Mutating a minibinder against ribonuclease P protein

The target is the ribonuclease P protein component from Flavobacteriales.

Target sequence: MRYTLKKKESLKSKNYFDAIFAHGSSAKEFPIRAIYIEFNQENFSNTRIPSFSQVAFSVPKKRFKRAVDRNRIKRQLREAYRLNKHLLATPHAVIFVYLAKDEFPTVKVTKAMISLLVRVNEK

Starting binder sequence: QNEFLMPLLEVVPAIEKGSFDIDFYYEGGEDGEESSLQKILKEVSDYYKNNPELQKQFAEWLKSQ

Predicted starting complex, target first:
Amino acid sequence: MRYTLKKKESLKSKNYFDAIFAHGSSAKEFPIRAIYIEFNQENFSNTRIPSFSQVAFSVPKKRFKRAVDRNRIKRQLREAYRLNKHLLATPHAVIFVYLAKDEFPTVKVTKAMISLLVRVNEK
Amino acid sequence: QNEFLMPLLEVVPAIEKGSFDIDFYYEGGEDGEESSLQKILKEVSDYYKNNPELQKQFAEWLKSQ
């Protein structure tokens, strides 16, 4: 039982790696990096395609030890995405990674997010 | 292609070890559509953990940064 479930997960993991390796991309607009793949049949030929984008916002604990600071940065990223997600014409999986050592003004985070969403969509 | 996989491997295993604080944003959908991104991250992490050659490739990539 556990033996069988482990084999299924391993096979599924390799299929995801193959898709991401063949079709995944990344882009950087400091202070944000986007790691992304479009949800479409070409990229995921053997899997069901989500009908909406799914995103994650990540902040390194090494550079921002206090949860209050990390939550503020994640909120900046989330709001910038929420207000500009219409720039994505098709569903994508996207991981946004905060790269700076310091907090940035909201206007700069938003400008970077808009630039990233445009670049992600044109791929 | 290492342009995207290696940056992803820097984030995904670190998330599991708690080195990154991560929030998932689920853009309105049916209950059965949640977690595709979470599934992708989990599968990448599991594949990495069980792939010594990939671990070696990632370690070399880190040295080149």
């Amino acid at each position: 039982m556990r033996y069988t479930l482990k084999k299924k997960e391993s096979l599924k993991s390799k299929n995801y790696f193959d898709a991401i390796f063949a079709h995944g991309s990344s882009a950087k607009e400091f202070p944000i990096r986007a790691i992304y793949i479009e949800f479409n049949q070409e990229n995921f030929s053997n899997t069901r395609i989500p009908s909406f984008s799914q995103v994650a916002f990540s902040v390194p604990k090494k550079r921002f030890k206090r949860a209050v600071d990390r939550n503020r940065i994640k909120r900046q990223l989330r709001e910038a995405y929420r207000l500009n997600k219409h720039l994505l014409a098709t569903p994508h999986a996207v991981i946004f990674v905060y790269l700076a050592k310091d907090e940035f003004p909201t206007v700069k985070v938003t400008k970077a997010m808009i630039s990233l969403l445009v670049r992600v969509n044109e791929k | 292609q290492n342009e995207f996989l290696m940056p992803l491997l820097e984030v995904v295993p670190a998330i599991e070890k708690g080195s990154f604080d991560i929030d998932f944003y689920y853009e309105g959908g049916e209950d059965g559509e949640e977690s595709s991104l979470q599934k992708i991250l989990k599968e990448v992490s599991d594949y990495y953990k069980n792939n010594p050659e990939l671990q070696k490739q990632f370690a070399e990539w880190l040295k080149s940064q």

Every structure and outcome described here comes from computation, and none has been measured.

How should the binder mutation E43Q be classed for predicted affinity: enhancing, neutral or detrimental? Prediction: neutral. In the binder's second helix, E43 lies against target S13 and Y16 and hydrogen bonds to the S13 backbone. Glutamine keeps these contacts, touches target K14 and adds a bond to the backbone of target F17. That brings no clear gain, so the starting design remains the running best.

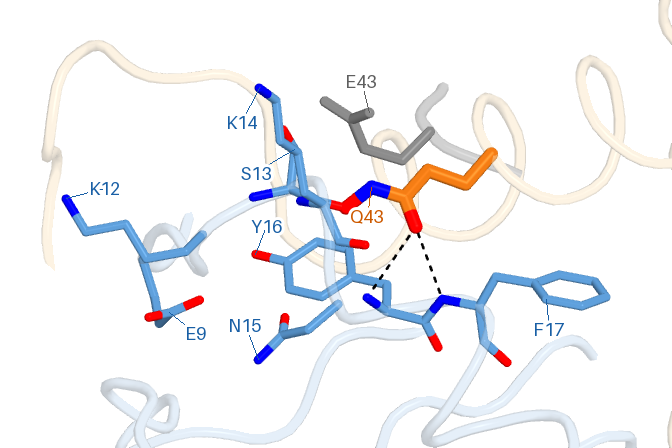
E43Q beside target S13, K14, Y16 and F17, with the old side chain in gray, the new one in orange and target residues in blue. The close-ups each come from a single predicted structure, whose polar contacts are dashed; the text follows the consensus of the predictions, so the two can differ.

What's the verdict on F20M? Prediction: favourable, with improved binding. F20 sits on the binder strand that pairs with a target strand, and rests on target S58, V59 and P60. Methionine covers the same residues, while binder V11 gains contact with target I95. A flexible hydrophobic chain may fit here more easily than a rigid ring. F20M joins the running best.

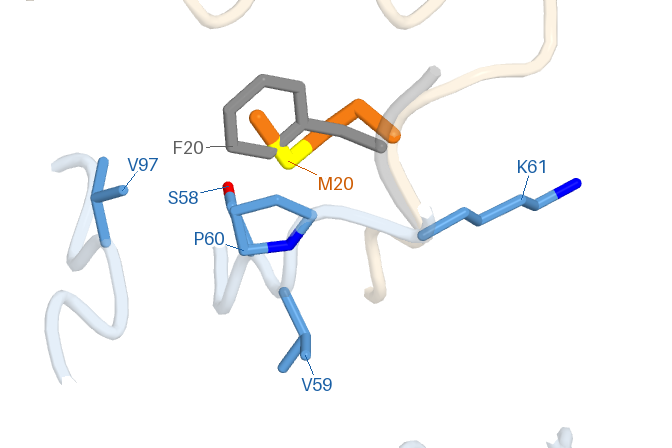
F20M with target S58, V59 and P60.

Is it true that L37Y would leave predicted binding unaffected? Prediction: no, binding drops. L37, in the second helix, nestles against target Q54, V55 and I95, and its backbone hydrogen bonds to Q54. The tyrosine variant cannot be placed reliably on the target, so its contacts are unknown. A large ring with a polar tip may be too much for this space.

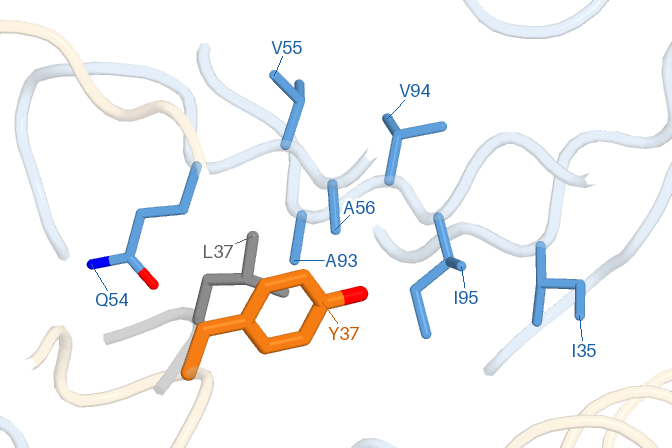
L37Y with target Q54, V55 and I95.

Does the D46E variant show higher predicted affinity than the running best? Prediction: no, comparable. D46, also in the second helix, has no consistent partner on the target, and the longer glutamate only grazes target S13. Small gains and losses appear elsewhere. Either acid seems acceptable at this fringe position, and D46 stays.

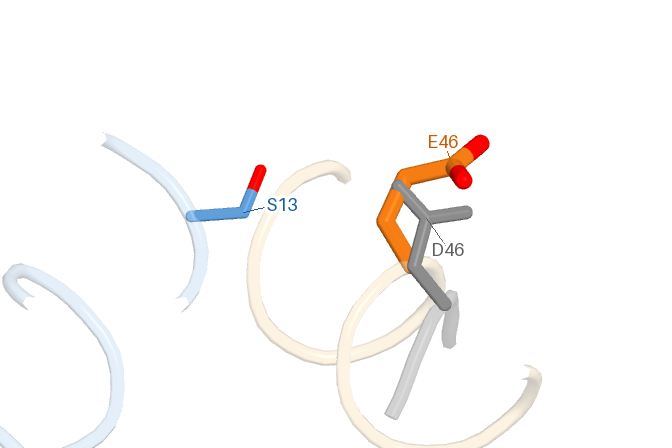
D46E near target S13.

Is the D21I variant expected to bind more strongly or more weakly than the running best? Prediction: more weakly. On the binder strand, D21 pairs its backbone with target V59 and forms salt bridges with target R70 and K74. Isoleucine retains only contact with R70, and the backbone bond from binder G18 to target K61 goes too. The negative charge probably helps hold this end of the strand in place.

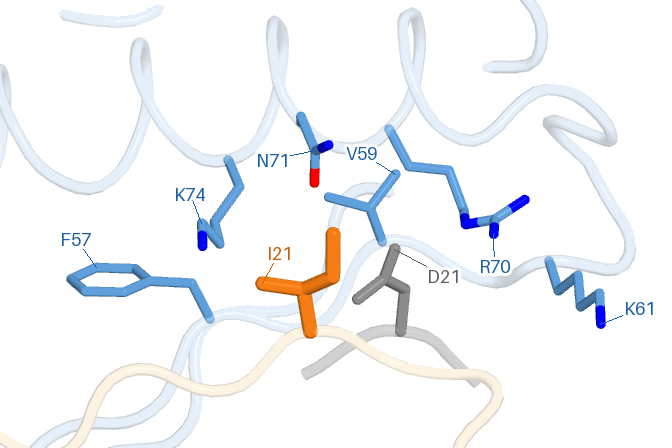
D21I with target V59, K61, R70 and K74.

Is the predicted effect of E27D enhancing, neutral or detrimental? Prediction: neutral. E27, in the loop after the binder strand, touches target F52 and makes a salt bridge with target K85. The shorter aspartate preserves both, which may be why little changes. The running best keeps E27.

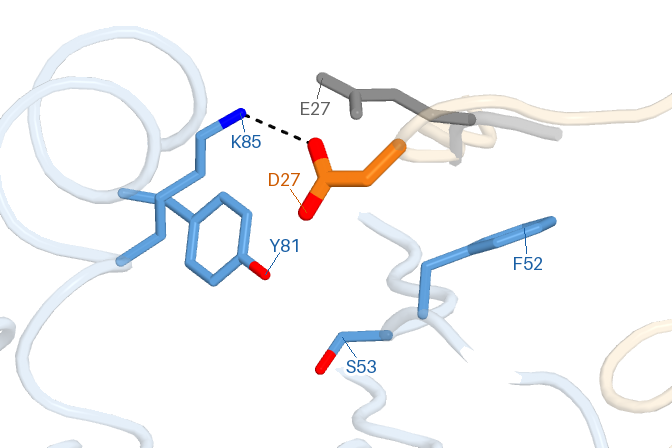
E27D with target F52 and K85.

What's the verdict on E10D? Prediction: unfavourable, with weaker binding. E10, in the first helix, just brushes target R33, and aspartate loses that touch. Contacts shift elsewhere as well, including loss of the bond from the binder's L37 backbone to target Q54. So faint a contact hardly explains the drop, though aspartate's poorer fit in helices could contribute.

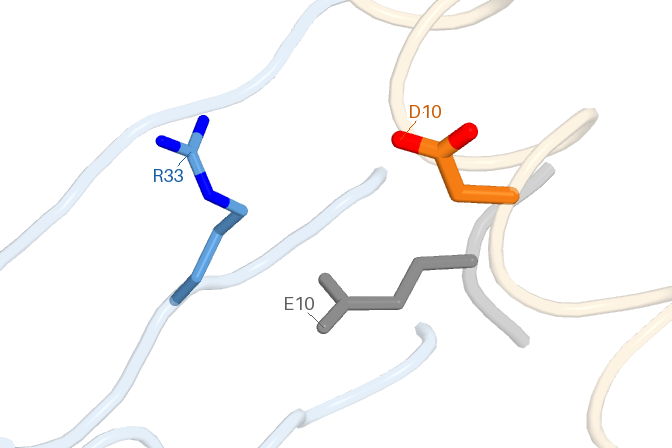
E10D near target R33.

Would N2K and Y47K together leave predicted binding unaffected? Prediction: no, binding falls sharply. N2, near the binder's N-terminus, has no regular target contact, while Y47 in the second helix lies against target F17. The double mutant yields no trustworthy bound structure. Replacing an aromatic contact with a positive charge on this basic target is a plausible cause, but the step cannot separate the two mutations.

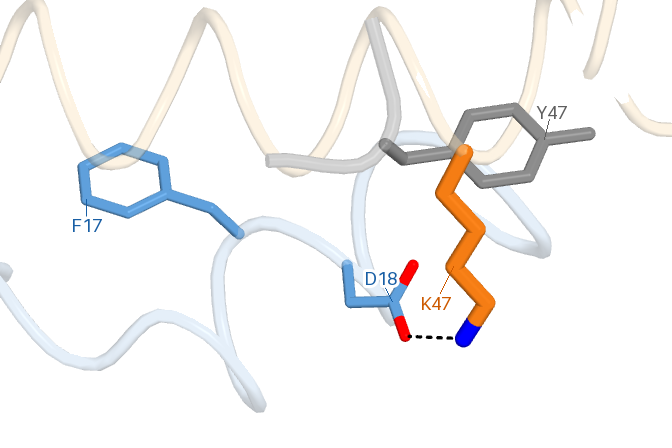
Y47K near target F17 and D18.

Does E43Q, now made alongside M20, show higher predicted affinity than the running best? Prediction: yes, enhanced. In this background E43 touches target S13 and Y16 and bonds to the Y16 backbone. Q43 gives up the S13 contact but bonds to the backbones of both Y16 and F17. An amide can donate as well as accept hydrogen bonds, which may suit this stretch of backbone. Since the same mutation was neutral earlier, the benefit seems to depend on context. E43Q is carried forward with F20M.

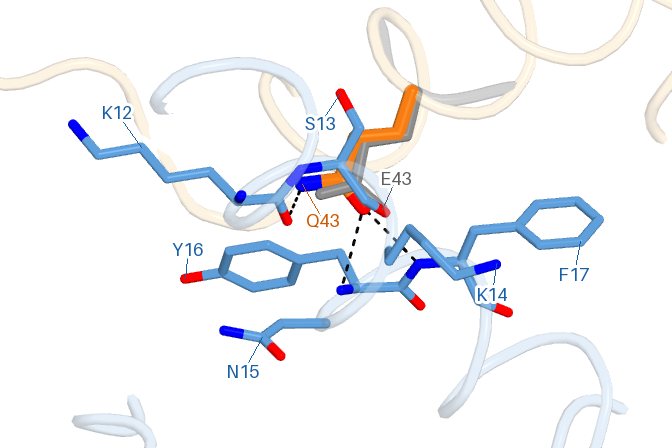
E43Q with target S13, Y16 and F17.

Is the variant with Q1Y and Y25H a stronger or weaker predicted binder than the running best? Prediction: much weaker. Position 1 stays clear of the target with either residue. On the binder strand, Y25 pairs its backbone with target V55 and spreads its ring across target V55, F57, R78 and Y81. The smaller histidine holds on to V55 alone. That lost surface may matter, although this step cannot assign the blame.

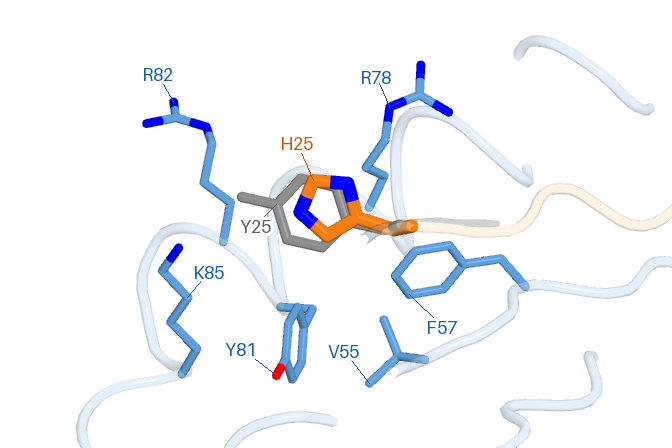
Y25H with target V55, F57, R78 and Y81.

With Q43 in place, is E27D predicted to be enhancing, neutral or detrimental? Prediction: detrimental. Both acids form the salt bridge with target K85, and aspartate also touches target F52. The contacts do not account for the decline, but the shorter side chain has now failed to help in either background.

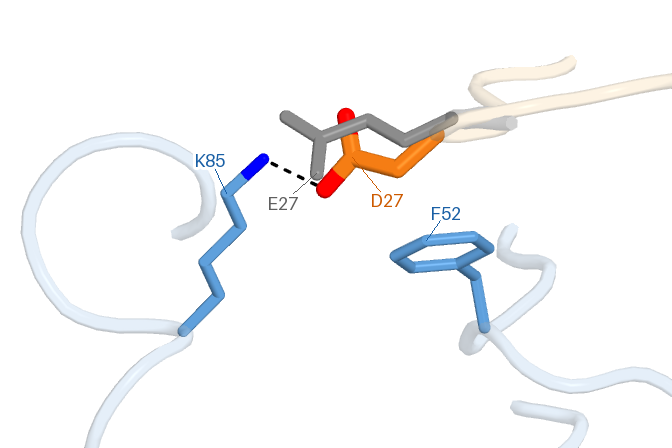
E27D with target F52 and K85.

What's the verdict on S19E? Prediction: neutral, with binding about unchanged. S19, in the loop leading into the binder strand, makes a backbone-to-backbone hydrogen bond with target K61. Glutamate keeps that bond and forms no salt bridge with the lysine. The position appears to work through its backbone, and S19 stays.

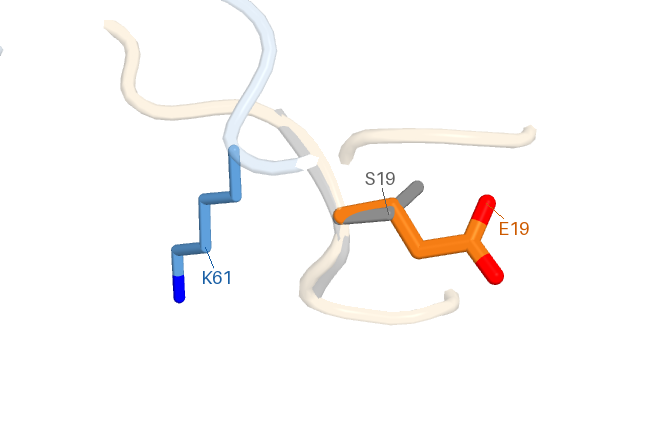
S19E beside target K61.

Is it true that Q1Y with D23E would leave predicted binding unaffected? Prediction: no, binding drops. Position 1 again makes no lasting contact. D23, in the middle of the binder strand, pairs with the backbone of target F57 and forms salt bridges with target K74 and R78. Glutamate keeps the pairing and the R78 bridge but loses K74. Aspartate's length may suit this spot better, though Q1Y could share responsibility.

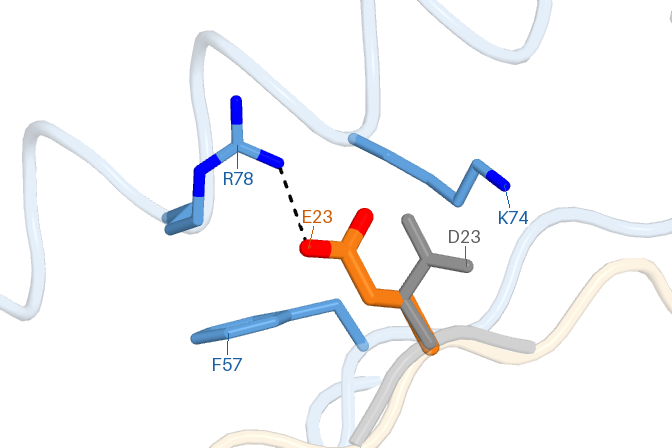
D23E with target F57, K74 and R78.

Does Y25H alone show higher predicted affinity than the running best? Prediction: no, diminished. Histidine again keeps target V55 and loses F57, R78 and Y81, so in this background tyrosine's broader coverage appears useful. The drop is smaller than when Q1Y came with it, suggesting that Q1Y carries a cost the contacts do not reveal.

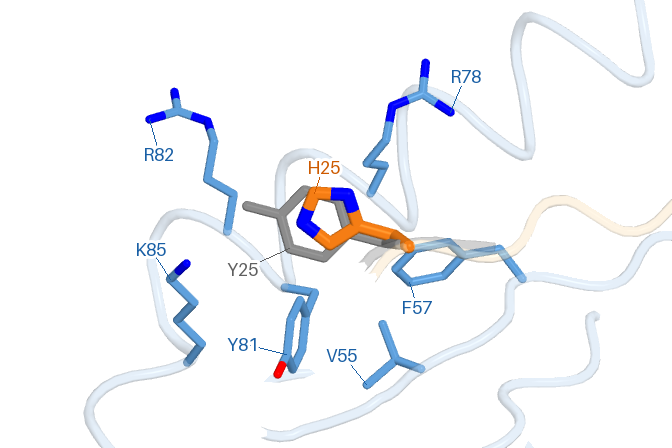
Y25H with target V55, F57, R78 and Y81.

Is the L5Y variant expected to bind more strongly or more weakly than the running best? Prediction: far more weakly. L5, in the first helix, only skims target F21, whereas tyrosine presses against both F17 and F21. Meanwhile binder L37 loses target I95, and binder K39 and Q43 lose interactions with target Y16. The bulky ring may win its local contacts by dislodging the second helix.

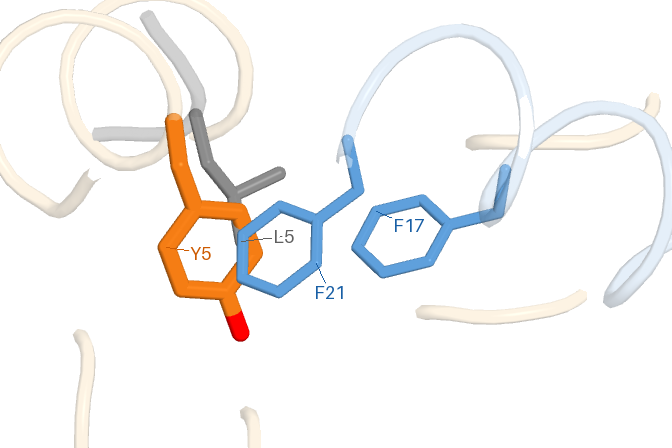
L5Y with target F17 and F21.

Is the predicted effect of F4A with Y25H enhancing, neutral or detrimental? Prediction: enhancing. F4, in the first helix, lies against target I20, F21, G24 and S25. Alanine keeps all but F21, and neighbouring binder E3 now reaches target S25. Binder Q43 also gains a bond to the backbone of target S13. H25 once more touches only target V55.

Because Y25H alone hurt this same design, the gain seems to come from F4A, perhaps because a small side chain lets the helix settle more comfortably. F4A is not tested alone, so the mutations may also depend on each other. Both enter the running best.

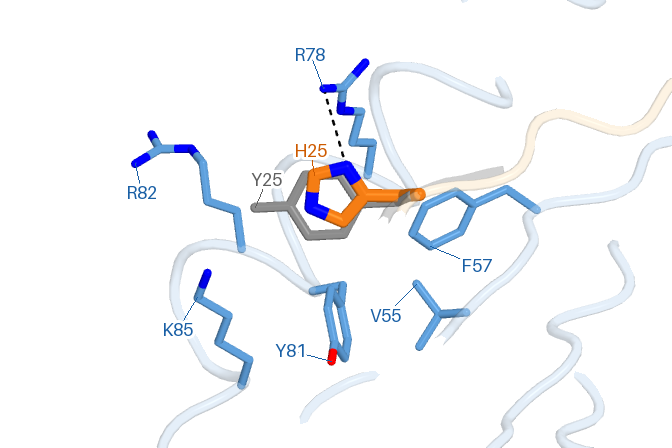
Y25H with target V55, F57, R78 and Y81.

What's the verdict on D21N? Prediction: strongly unfavourable, with much weaker binding. Asparagine has nearly the shape of aspartate but no charge. It still touches target K74, yet loses the salt bridges with R70 and K74 and the backbone pairing with target V59. Binder G18 again lets go of target K61. Together with D21I, this points to charge as the feature that matters here.

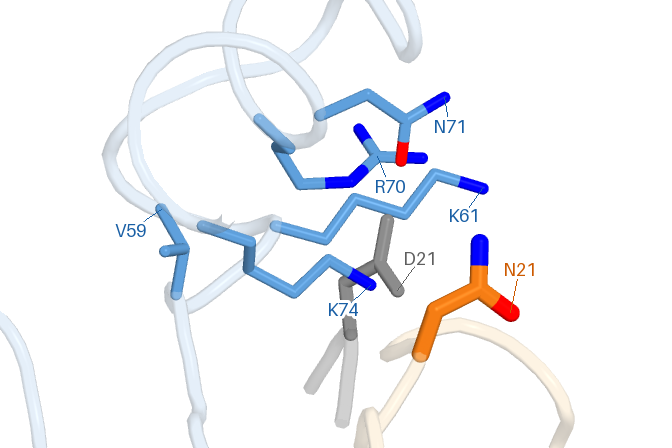
D21N with target V59, K61, R70 and K74.

The best design overall carries F4A, F20M, Y25H and E43Q. It is predicted to bind far better than the starting design, and its interface is modelled with confidence.

Final binder sequence: QNEALMPLLEVVPAIEKGSMDIDFHYEGGEDGEESSLQKILKQVSDYYKNNPELQKQFAEWLKSQ

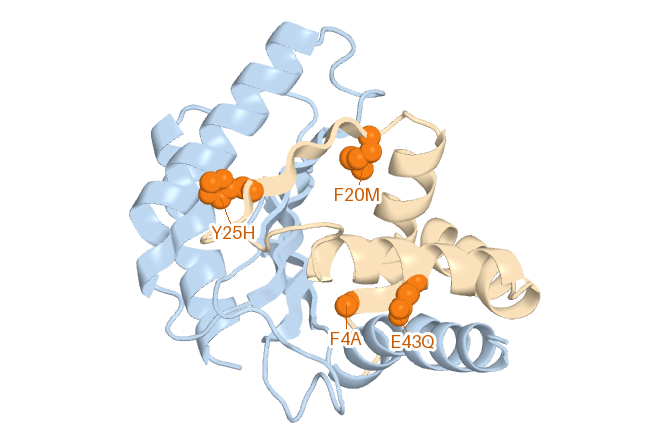
The final complex, with the target in pale blue, the binder in pale orange and side chains that differ from the start as orange spheres.

For this target, the predictions favor a binder strand that pairs with target V55, F57 and V59, with acidic side chains facing the basic residues nearby. Aspartate at binder position 21 meets target R70 and K74, and both uncharged replacements fare poorly. Aspartate at 23 and glutamate at 27, facing target K74 and K85, also look worth keeping. Methionine is preferred to phenylalanine at 20. At 25, tyrosine outperforms histidine in the direct comparison, and histidine succeeds only alongside A4.

In the helices, the predictions favor modest hydrophobic side chains: alanine at binder position 4 (tested only with H25), and leucine at 5 and 37. Glutamine at 43 suits the target backbone around Y16 and F17 once M20 is present, and Y47 is best left against target F17, though the evidence comes from a double mutation. Positions 19 and 46 tolerate the changes tried. The changes to avoid are removing the charge at 21, putting tyrosine at 5 or 37 and probably at 1, and shortening the glutamate at 10.